# Antibody recognition of an aromatic surface on an S-protein homolog

A phenylalanine projected from a β-strand at the heart of this site on the S-protein homolog from Solanoideae. Tyrosines lay nearby, and an antibody Fv covered the patch with loops from its heavy chain (HC) and light chain (LC).

Target sequence: MTNASFWNPAITETFISAISQSTPLLDVHCQSRDDDLGVRTLKPGDKFDFSFHRNFLGTTHFYCNFTWGANTTTFDVYYKHESPCKYTGVIATDLYCTWLIEDYAIYLARTHTPSPQDFVFAYTWV

Starting Fv: VH: QVQLVQSGAEVKKPGASVKVSCKASGYTFEGHLMNWMRQAPGQGLEWMGWIPPVQSQTTYADKFQGRVTFTLDTSISTAYMELSRLRSDDTAVYYCARGINLLREPPFIFDIWGQGTLVTVSS VL: DVVMTQSPLSLPVTLGQPASISCRSSQSLLFSKGKNLLHWYLQKPGQSPQLLIYLASNRASGVPDRFSGSGSGTDFTLKISRVEAEDVGVYYCMQNKKQPYTFGQGTKLEIK

Backbone model:
Amino acid sequence: MTNASFWNPAITETFISAISQSTPLLDVHCQSRDDDLGVRTLKPGDKFDFSFHRNFLGTTHFYCNFTWGANTTTFDVYYKHESPCKYTGVIATDLYCTWLIEDYAIYLARTHTPSPQDFVFAYTWV
Amino acid sequence: QVQLVQSGAEVKKPGASVKVSCKASGYTFEGHLMNWMRQAPGQGLEWMGWIPPVQSQTTYADKFQGRVTFTLDTSISTAYMELSRLRSDDTAVYYCARGINLLREPPFIFDIWGQGTLVTVSS
Amino acid sequence: DVVMTQSPLSLPVTLGQPASISCRSSQSLLFSKGKNLLHWYLQKPGQSPQLLIYLASNRASGVPDRFSGSGSGTDFTLKISRVEAEDVGVYYCMQNKKQPYTFGQGTKLEIK
Repeated sequence: MTNASFWNPAITETFISAISQSTPLLDVHCQSRDDDLGVRTLKPGDKFDFSFHRNFLGTTHFYCNFTWGANTTTFDVYYKHESPCKYTGVIATDLYCTWLIEDYAIYLARTHTPSPQDFVFAYTWV
Repeated sequence: QVQLVQSGAEVKKPGASVKVSCKASGYTFEGHLMNWMRQAPGQGLEWMGWIPPVQSQTTYADKFQGRVTFTLDTSISTAYMELSRLRSDDTAVYYCARGINLLREPPFIFDIWGQGTLVTVSS
Repeated sequence: DVVMTQSPLSLPVTLGQPASISCRSSQSLLFSKGKNLLHWYLQKPGQSPQLLIYLASNRASGVPDRFSGSGSGTDFTLKISRVEAEDVGVYYCMQNKKQPYTFGQGTKLEIK
């Protein structure tokens, strides 16, 4: 097995707009130290995703701003310490973090194909 | 039966710290966020911030930023509030309150409150 | 900050008579789907606050139907159709639309 010394499972971040109205639209702006993914504007029902691997030093850190008219919030969508989207215990498999953005709150499910009961409250608007 | 039971009253000197506990029973602790409020004697209620039920970022009202820390111990269903650099105007009853957990409702509707913890700061 | 202003601050009422408490916010509390992020709490003497009304008009579990809430935007009203002895305490309106979440200054209801 060439290069077997570096098995590093992927992290996939998915953002689903469940905002009940189509005006104004939801804007999602994700970035890390090295990457700015730009502003993504989502209609109700739209989704946006991106995938990455942890860097060699284990310092990978993504944060996103969410804006829906006058409503805004910013939080870490991947961080090893202060995020619900992080590896817990031994890292063995890919990590899926699916964020559902609703009118009152933002929920997280840590599975590839979440059902409604997989979502747990995470954040709300400031 | 659902309840939040807080630690007992405390008397502190200016400059000290206080840590108030809030033990939950009768519900799934991880299903509800926890809020902290305070009420100075003869005054109204003041929201201090909240901590989510899972390991995510806490929120502190700007007035308390840098002096207050919220923590959880989920193994004993207990939330903690620690306020440092106490001043005489921090004398108040401190309350924990859980947010409701109803689908598509705002989680900052406080349906169950602790009994309150009086913290007195005097020289 | 959103300023919540209650009137009156002191409300003496005869048993069995109606009572009405006004709450005004410095900003609209109207949110999506026509919902107002305005709630009412009662703090009985010597007790912690308890939820009465949420989202302007919905009674919390166990709250008698003599309590009702109304209003939209910036102006809200709590009404008690017939005041009973156990209704004594301080009534607070509260907004959770914009952080920091803020309470009104309270209305002390007393039996005269």

Numbering is sequential along each chain, and residues without an HC or LC label belong to the target. All structures and outcomes were computed, so each verdict reflects a prediction about the interface and no measurement of affinity.

In the starting model, Phe121 lay against HC Leu33, HC Trp50 and HC Pro107. CDR-H2 met Pro84 and Tyr123, while LC Phe31 rested among Trp68, Asn71, Asp103 and Tyr104.

## The Phe121 and Tyr104 patches

Round 1 combined HC L33M, HC S56F and LC F31I, and gave a large predicted loss. The original residues had contacted Phe121, the Pro84/Tyr123 pair and the Tyr104 patch, respectively. The variant could not be placed reliably on the target, and no single mutation could be blamed.

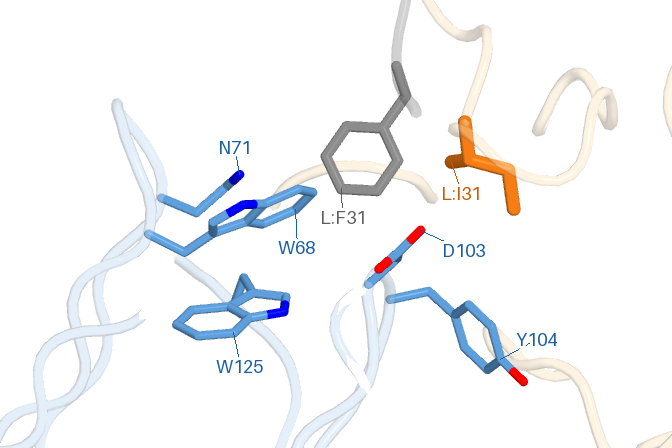
LC F31I beside Trp68, Asn71, Asp103 and Tyr104, with the old side chain gray, the new one orange and target residues blue. Each close-up shows one of several predicted models, with close polar atoms joined by dashes; some don't hold up in repeat predictions, and the text doesn't count them.

In round 2, HC R104T, HC P106A and LC F31N made a far poorer predicted binder. HC Arg104 had grazed Glu102 and Tyr104, while HC Pro106 and LC Phe31 had both leaned on Tyr104. Removing the LC ring may have mattered, but no dependable model emerged to show it.

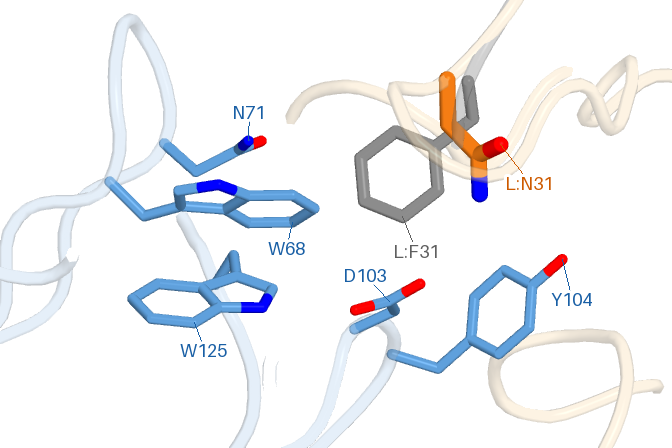
LC F31N near Trp68, Asp103 and Tyr104, with the variant laid onto the earlier pose.

Round 3 paired HC P52F with HC F108E, and predicted affinity was much lower. HC Pro52 had just reached Ala122, and HC Phe108 had covered Thr124. The new binding mode was uncertain. Crowding at the first position or a buried charge at the second could have been responsible.

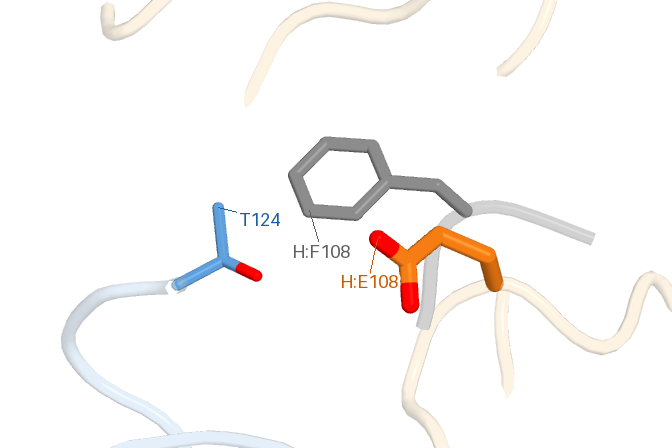
HC F108E beside Thr124.

Round 4 tried LC F31D alone, which was predicted to be deleterious. It replaced the ring lying against Trp68 and Tyr104 with a small carboxylate and left the complex poorly defined. Lost aromatic packing was a plausible cause, perhaps with repulsion from Asp103.

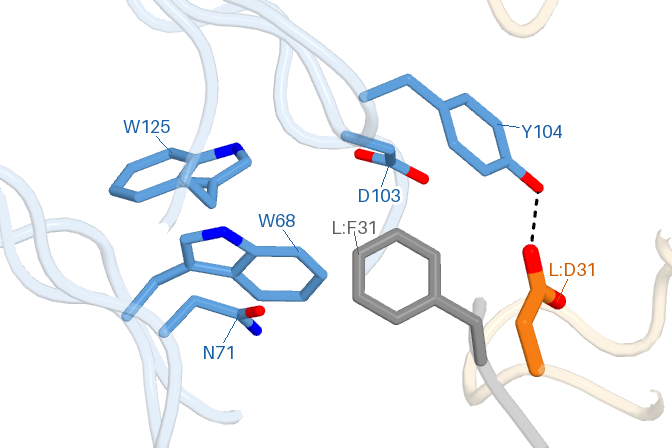
LC F31D with Trp68, Asn71, Asp103 and Tyr104.

HC L33R, in round 5, was expected to hurt severely. The CDR-H1 leucine had offered Phe121 a nonpolar surface, whereas the arginine variant had no trustworthy placement. A long, charged side chain probably fitted badly beside the ring.

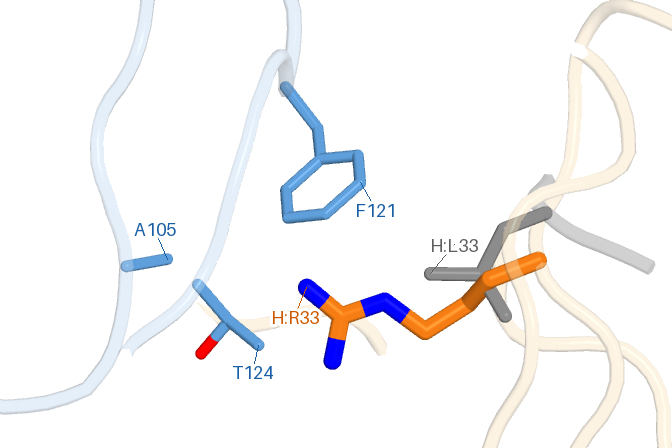
HC L33R near Ala105, Phe121 and Thr124.

Round 6 introduced HC L33P and gave a predicted gain. Proline kept the contact with Phe121, while HC Trp50 added packing against Tyr123 and HC Pro107 against Ala105. A compact nonpolar residue may have let these neighbors settle closer. This variant became the best design so far.

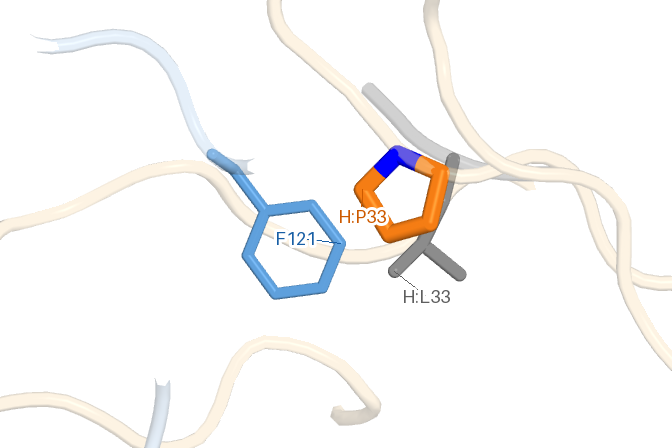
HC L33P beside Phe121.

## CDR-H3 and its neighbors

With HC P52E, HC L103I and LC F31P, round 7 produced a much poorer predicted binder. HC Pro52 had skimmed Ala122 and Tyr123, HC Leu103 had met Tyr107, and LC Phe31 had occupied the Tyr104 patch. Without a credible new structure, the effects of added charge, altered branching and a missing aromatic ring remained entangled.

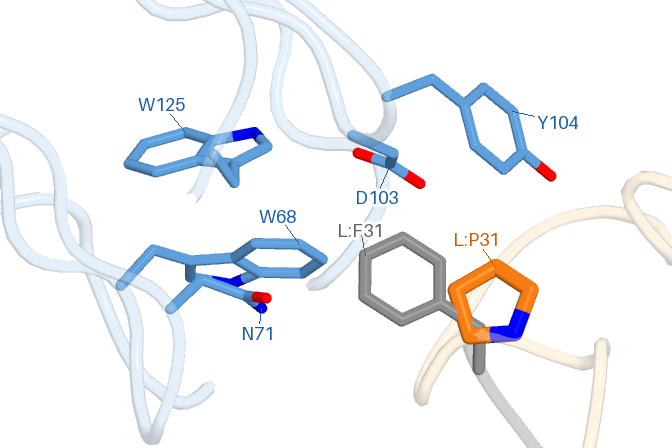
LC F31P with Trp68, Asn71, Asp103 and Tyr104.

In round 8, HC P106A alone was predicted to be beneficial and was carried forward. Alanine only brushed Tyr104, where proline had packed, but LC Lys35 now reached that ring and HC Val54 met Ala122. CDR-H3 gave up packing against Tyr107 and Ala105 and a backbone hydrogen bond to Glu102. This exchange did not clearly explain the gain, though the result suggested that the alanine alone had not caused the loss in round 2.

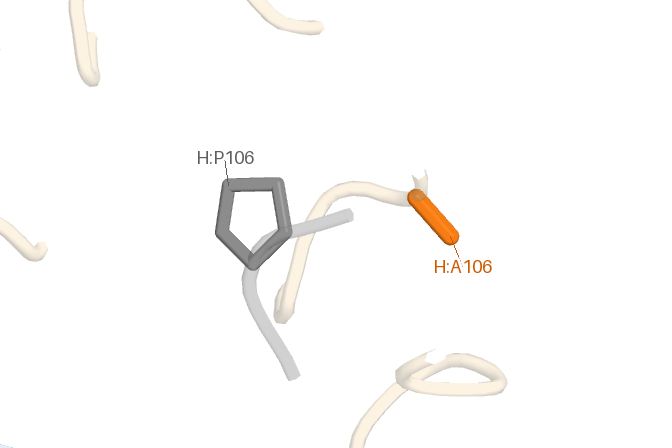
HC P106A, with the old binder laid onto the new pose and no target residue near enough to draw.

## CDR-H2 along Ala122 and Tyr123

Round 9 tested HC V54Y, and predicted affinity fell far below that of the best design so far. Valine had fitted against Leu108, Ala122 and Tyr123. Tyrosine traded Leu108 for Pro84, and the antibody shifted. New hydrogen bonds formed to Thr73, Thr124 and Tyr107, but HC Trp50 left Tyr123, HC Gln57 lost its bond to Asp76, and LC Phe31 left Asn71. The ring seemed too bulky for the earlier arrangement.

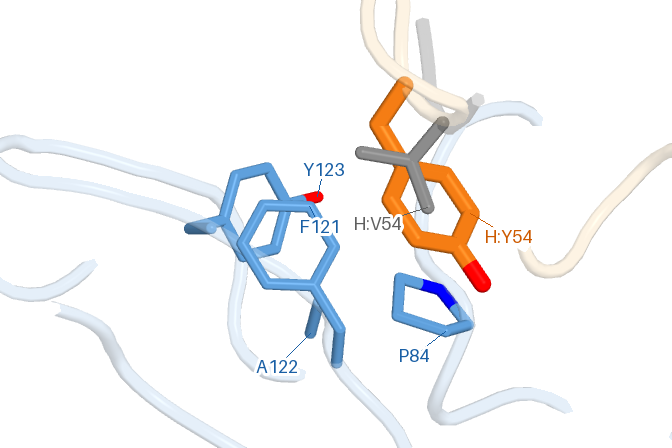
HC V54Y near Pro84, Ala122 and Tyr123, with the old binder laid onto the new pose.

HC P52A brought a predicted loss in round 10. Proline had contacted Tyr123, whereas alanine met Phe121. The backbone of HC Glu105 gained a hydrogen bond to Tyr104, while the HC Gln57 bond to Asp76 and the LC Gln99 contact with Val126 disappeared. These mixed changes offered no clear cause.

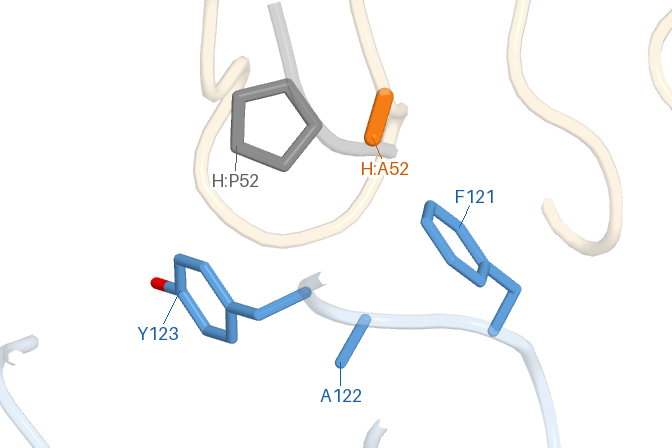
HC P52A beside Phe121, Ala122 and Tyr123.

Round 11 made HC Q55N, which was expected to hurt. Glutamine had rested on Tyr79. The shorter amide instead lay against Pro84 and Tyr123 and hydrogen-bonded to the Ala122 backbone, while HC Gln57 again lost Asp76. A new hydrogen bond was evidently no guarantee of a predicted gain.

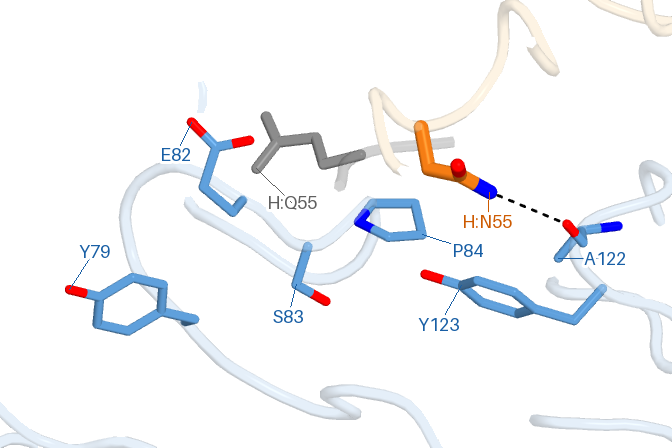
HC Q55N among Tyr79, Pro84, Ala122 and Tyr123.

## The Asp103 loop and the rim

Round 12 combined HC P52A, HC A106P and LC K33N, yielding a better predicted binder, and all three were kept. HC Ala52 again exchanged Tyr123 for Phe121, and the restored HC Pro106 pressed against Tyr104. LC Lys33 had only skirted Ser20, Gln21, Asp103 and Tyr104, but asparagine packed against the last two and hydrogen-bonded to both.

Elsewhere, HC Gly31 and HC Asn101 bonded to the backbones of Phe121 and Phe119, and HC Leu103 reached Leu100. HC Trp50 lost its packing with Tyr123, HC Gln57 its bond to Asp76, and LC Ser32 its bond to Asp103. Given rounds 8 and 10, the asparagine was a plausible contributor, but its effect could not be separated from the combination.

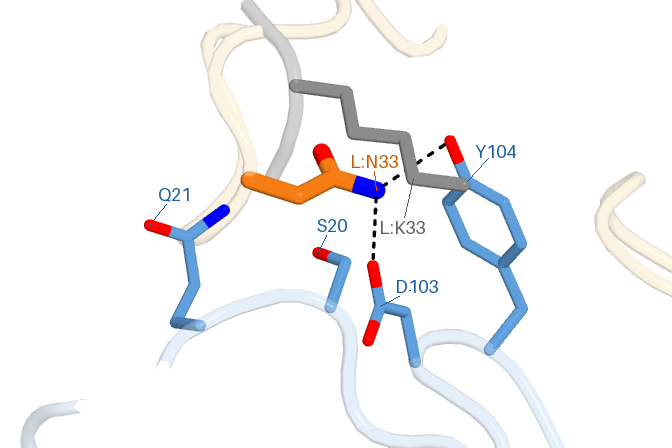
LC K33N with Ser20, Gln21, Asp103 and Tyr104.

HC T28N, in round 13, was predicted to be neutral and was not retained. Threonine had no consistent target contact and asparagine only grazed Val120, as might be expected at the rim of an interface.

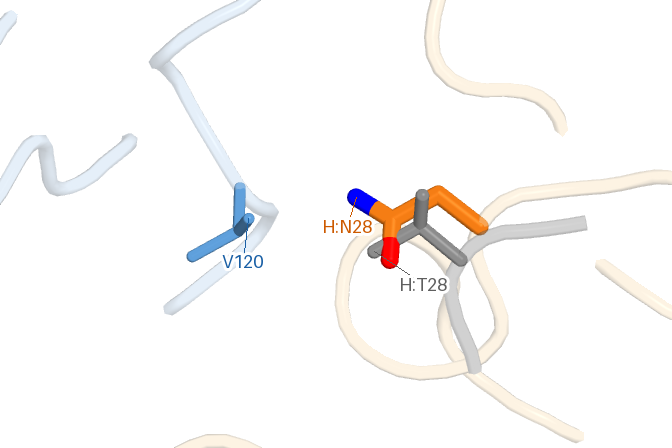
HC T28N near Val120.

Round 14 joined HC R104K to LC F31L, for a large predicted loss. HC Arg104 had bonded to Glu102 through its backbone, and LC Phe31 had lain against Trp68, Asp103 and Tyr104. Although charge and hydrophobicity were conserved, no reliable complex was obtained. Leucine may have been a poor substitute for a flat ring, but neither mutation was isolated.

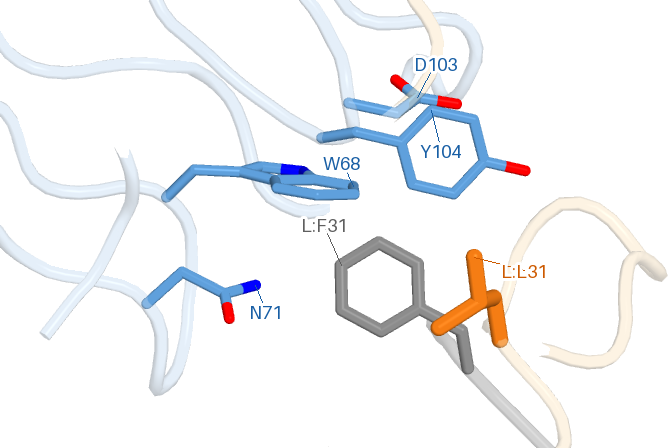
LC F31L near Trp68, Asp103 and Tyr104, with the variant laid onto the earlier pose.

## The Pro84 and Tyr123 edge

In round 15, HC Q57W was predicted to be strongly deleterious. Tryptophan contacted Tyr123 as glutamine had, but the backbone bond between HC Gly31 and Phe121 vanished, as did the packing of HC Val54 against Ala122. Accommodating the indole may have lifted nearby loops off the strand.

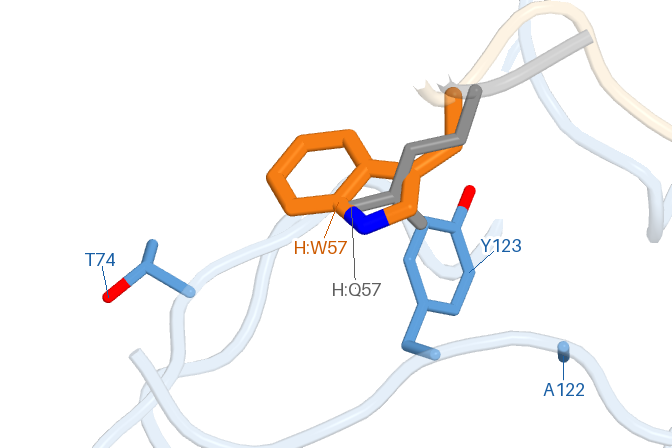
HC Q57W beside Thr74, Ala122 and Tyr123.

Round 16 paired HC Q55H with LC L37M, and predicted affinity was higher, so both were kept. HC Gln55 had by then lain against Pro84 and Tyr123, hydrogen-bonding to the latter. Histidine preserved that packing, added Ala122 and bonded to its backbone, while HC Gln57 took up a bond to Tyr123. LC Met37 met Tyr104 as leucine had, HC Val54 gained Pro84, and LC Asn33 gained Gln21. Asparagine had made a similar Ala122 bond in round 11, so that bond alone was unlikely to explain the gain, and either mutation could have contributed.

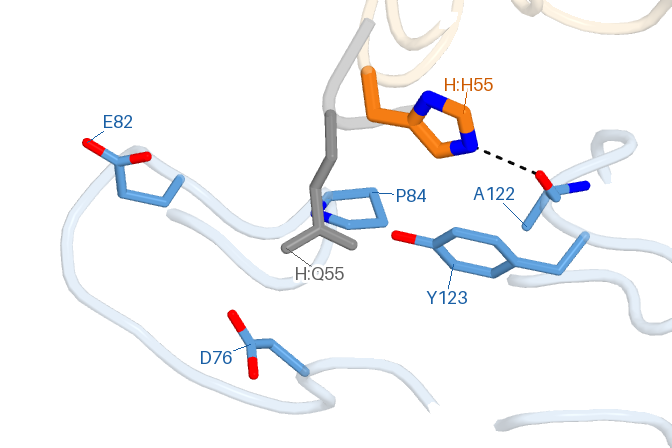
HC Q55H among Glu82, Pro84, Ala122 and Tyr123.

## The whole interface

The round 16 variant was the best overall and a far better predicted binder than the start. It carried HC L33P, HC P52A, HC Q55H, LC K33N and LC L37M, and its interface was modelled with confidence.

Final Fv: VH: QVQLVQSGAEVKKPGASVKVSCKASGYTFEGHPMNWMRQAPGQGLEWMGWIAPVHSQTTYADKFQGRVTFTLDTSISTAYMELSRLRSDDTAVYYCARGINLLREPPFIFDIWGQGTLVTVSS VL: DVVMTQSPLSLPVTLGQPASISCRSSQSLLFSNGKNMLHWYLQKPGQSPQLLIYLASNRASGVPDRFSGSGSGTDFTLKISRVEAEDVGVYYCMQNKKQPYTFGQGTKLEIK

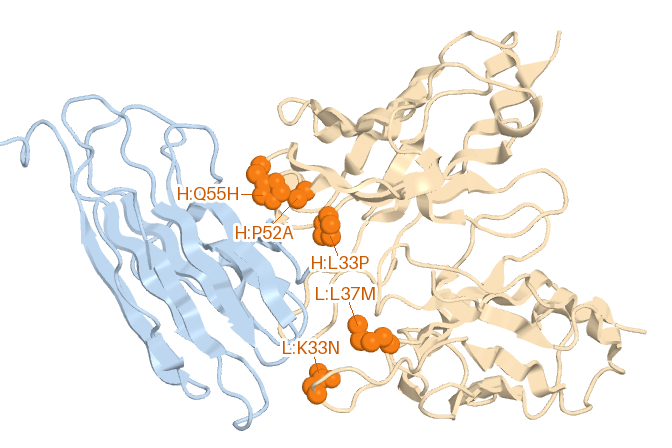
The final complex, with the target pale blue, the binder pale orange and side chains that differ from the start as orange spheres.

The predictions favored a nonpolar enclosure for Phe121, built from compact HC Pro33 and HC Pro107 and aromatic HC Trp50 and HC Phe108. HC Ala52 joined it, but was favored only in combination. Along Ala122 and Tyr123, the preferred design had a small hydrophobic HC Val54 and moderately sized polar residues, HC His55 and HC Gln57. HC Gly31 and HC Asn101 bonded to the target backbone, HC Leu103 covered the surface around Leu100 and Tyr107, and HC Glu30 formed a salt bridge with Arg110.

Around Asp103 and Tyr104, the predictions favored aromatic LC Phe31 and hydrogen-bonding LC Asn33, supported by nonpolar HC Pro106 and LC Met37. Every variant lacking LC Phe31 fared worse, although only aspartate was tested alone. The other clear things to avoid were arginine at HC 33 and large aromatic side chains at HC 54 and HC 57.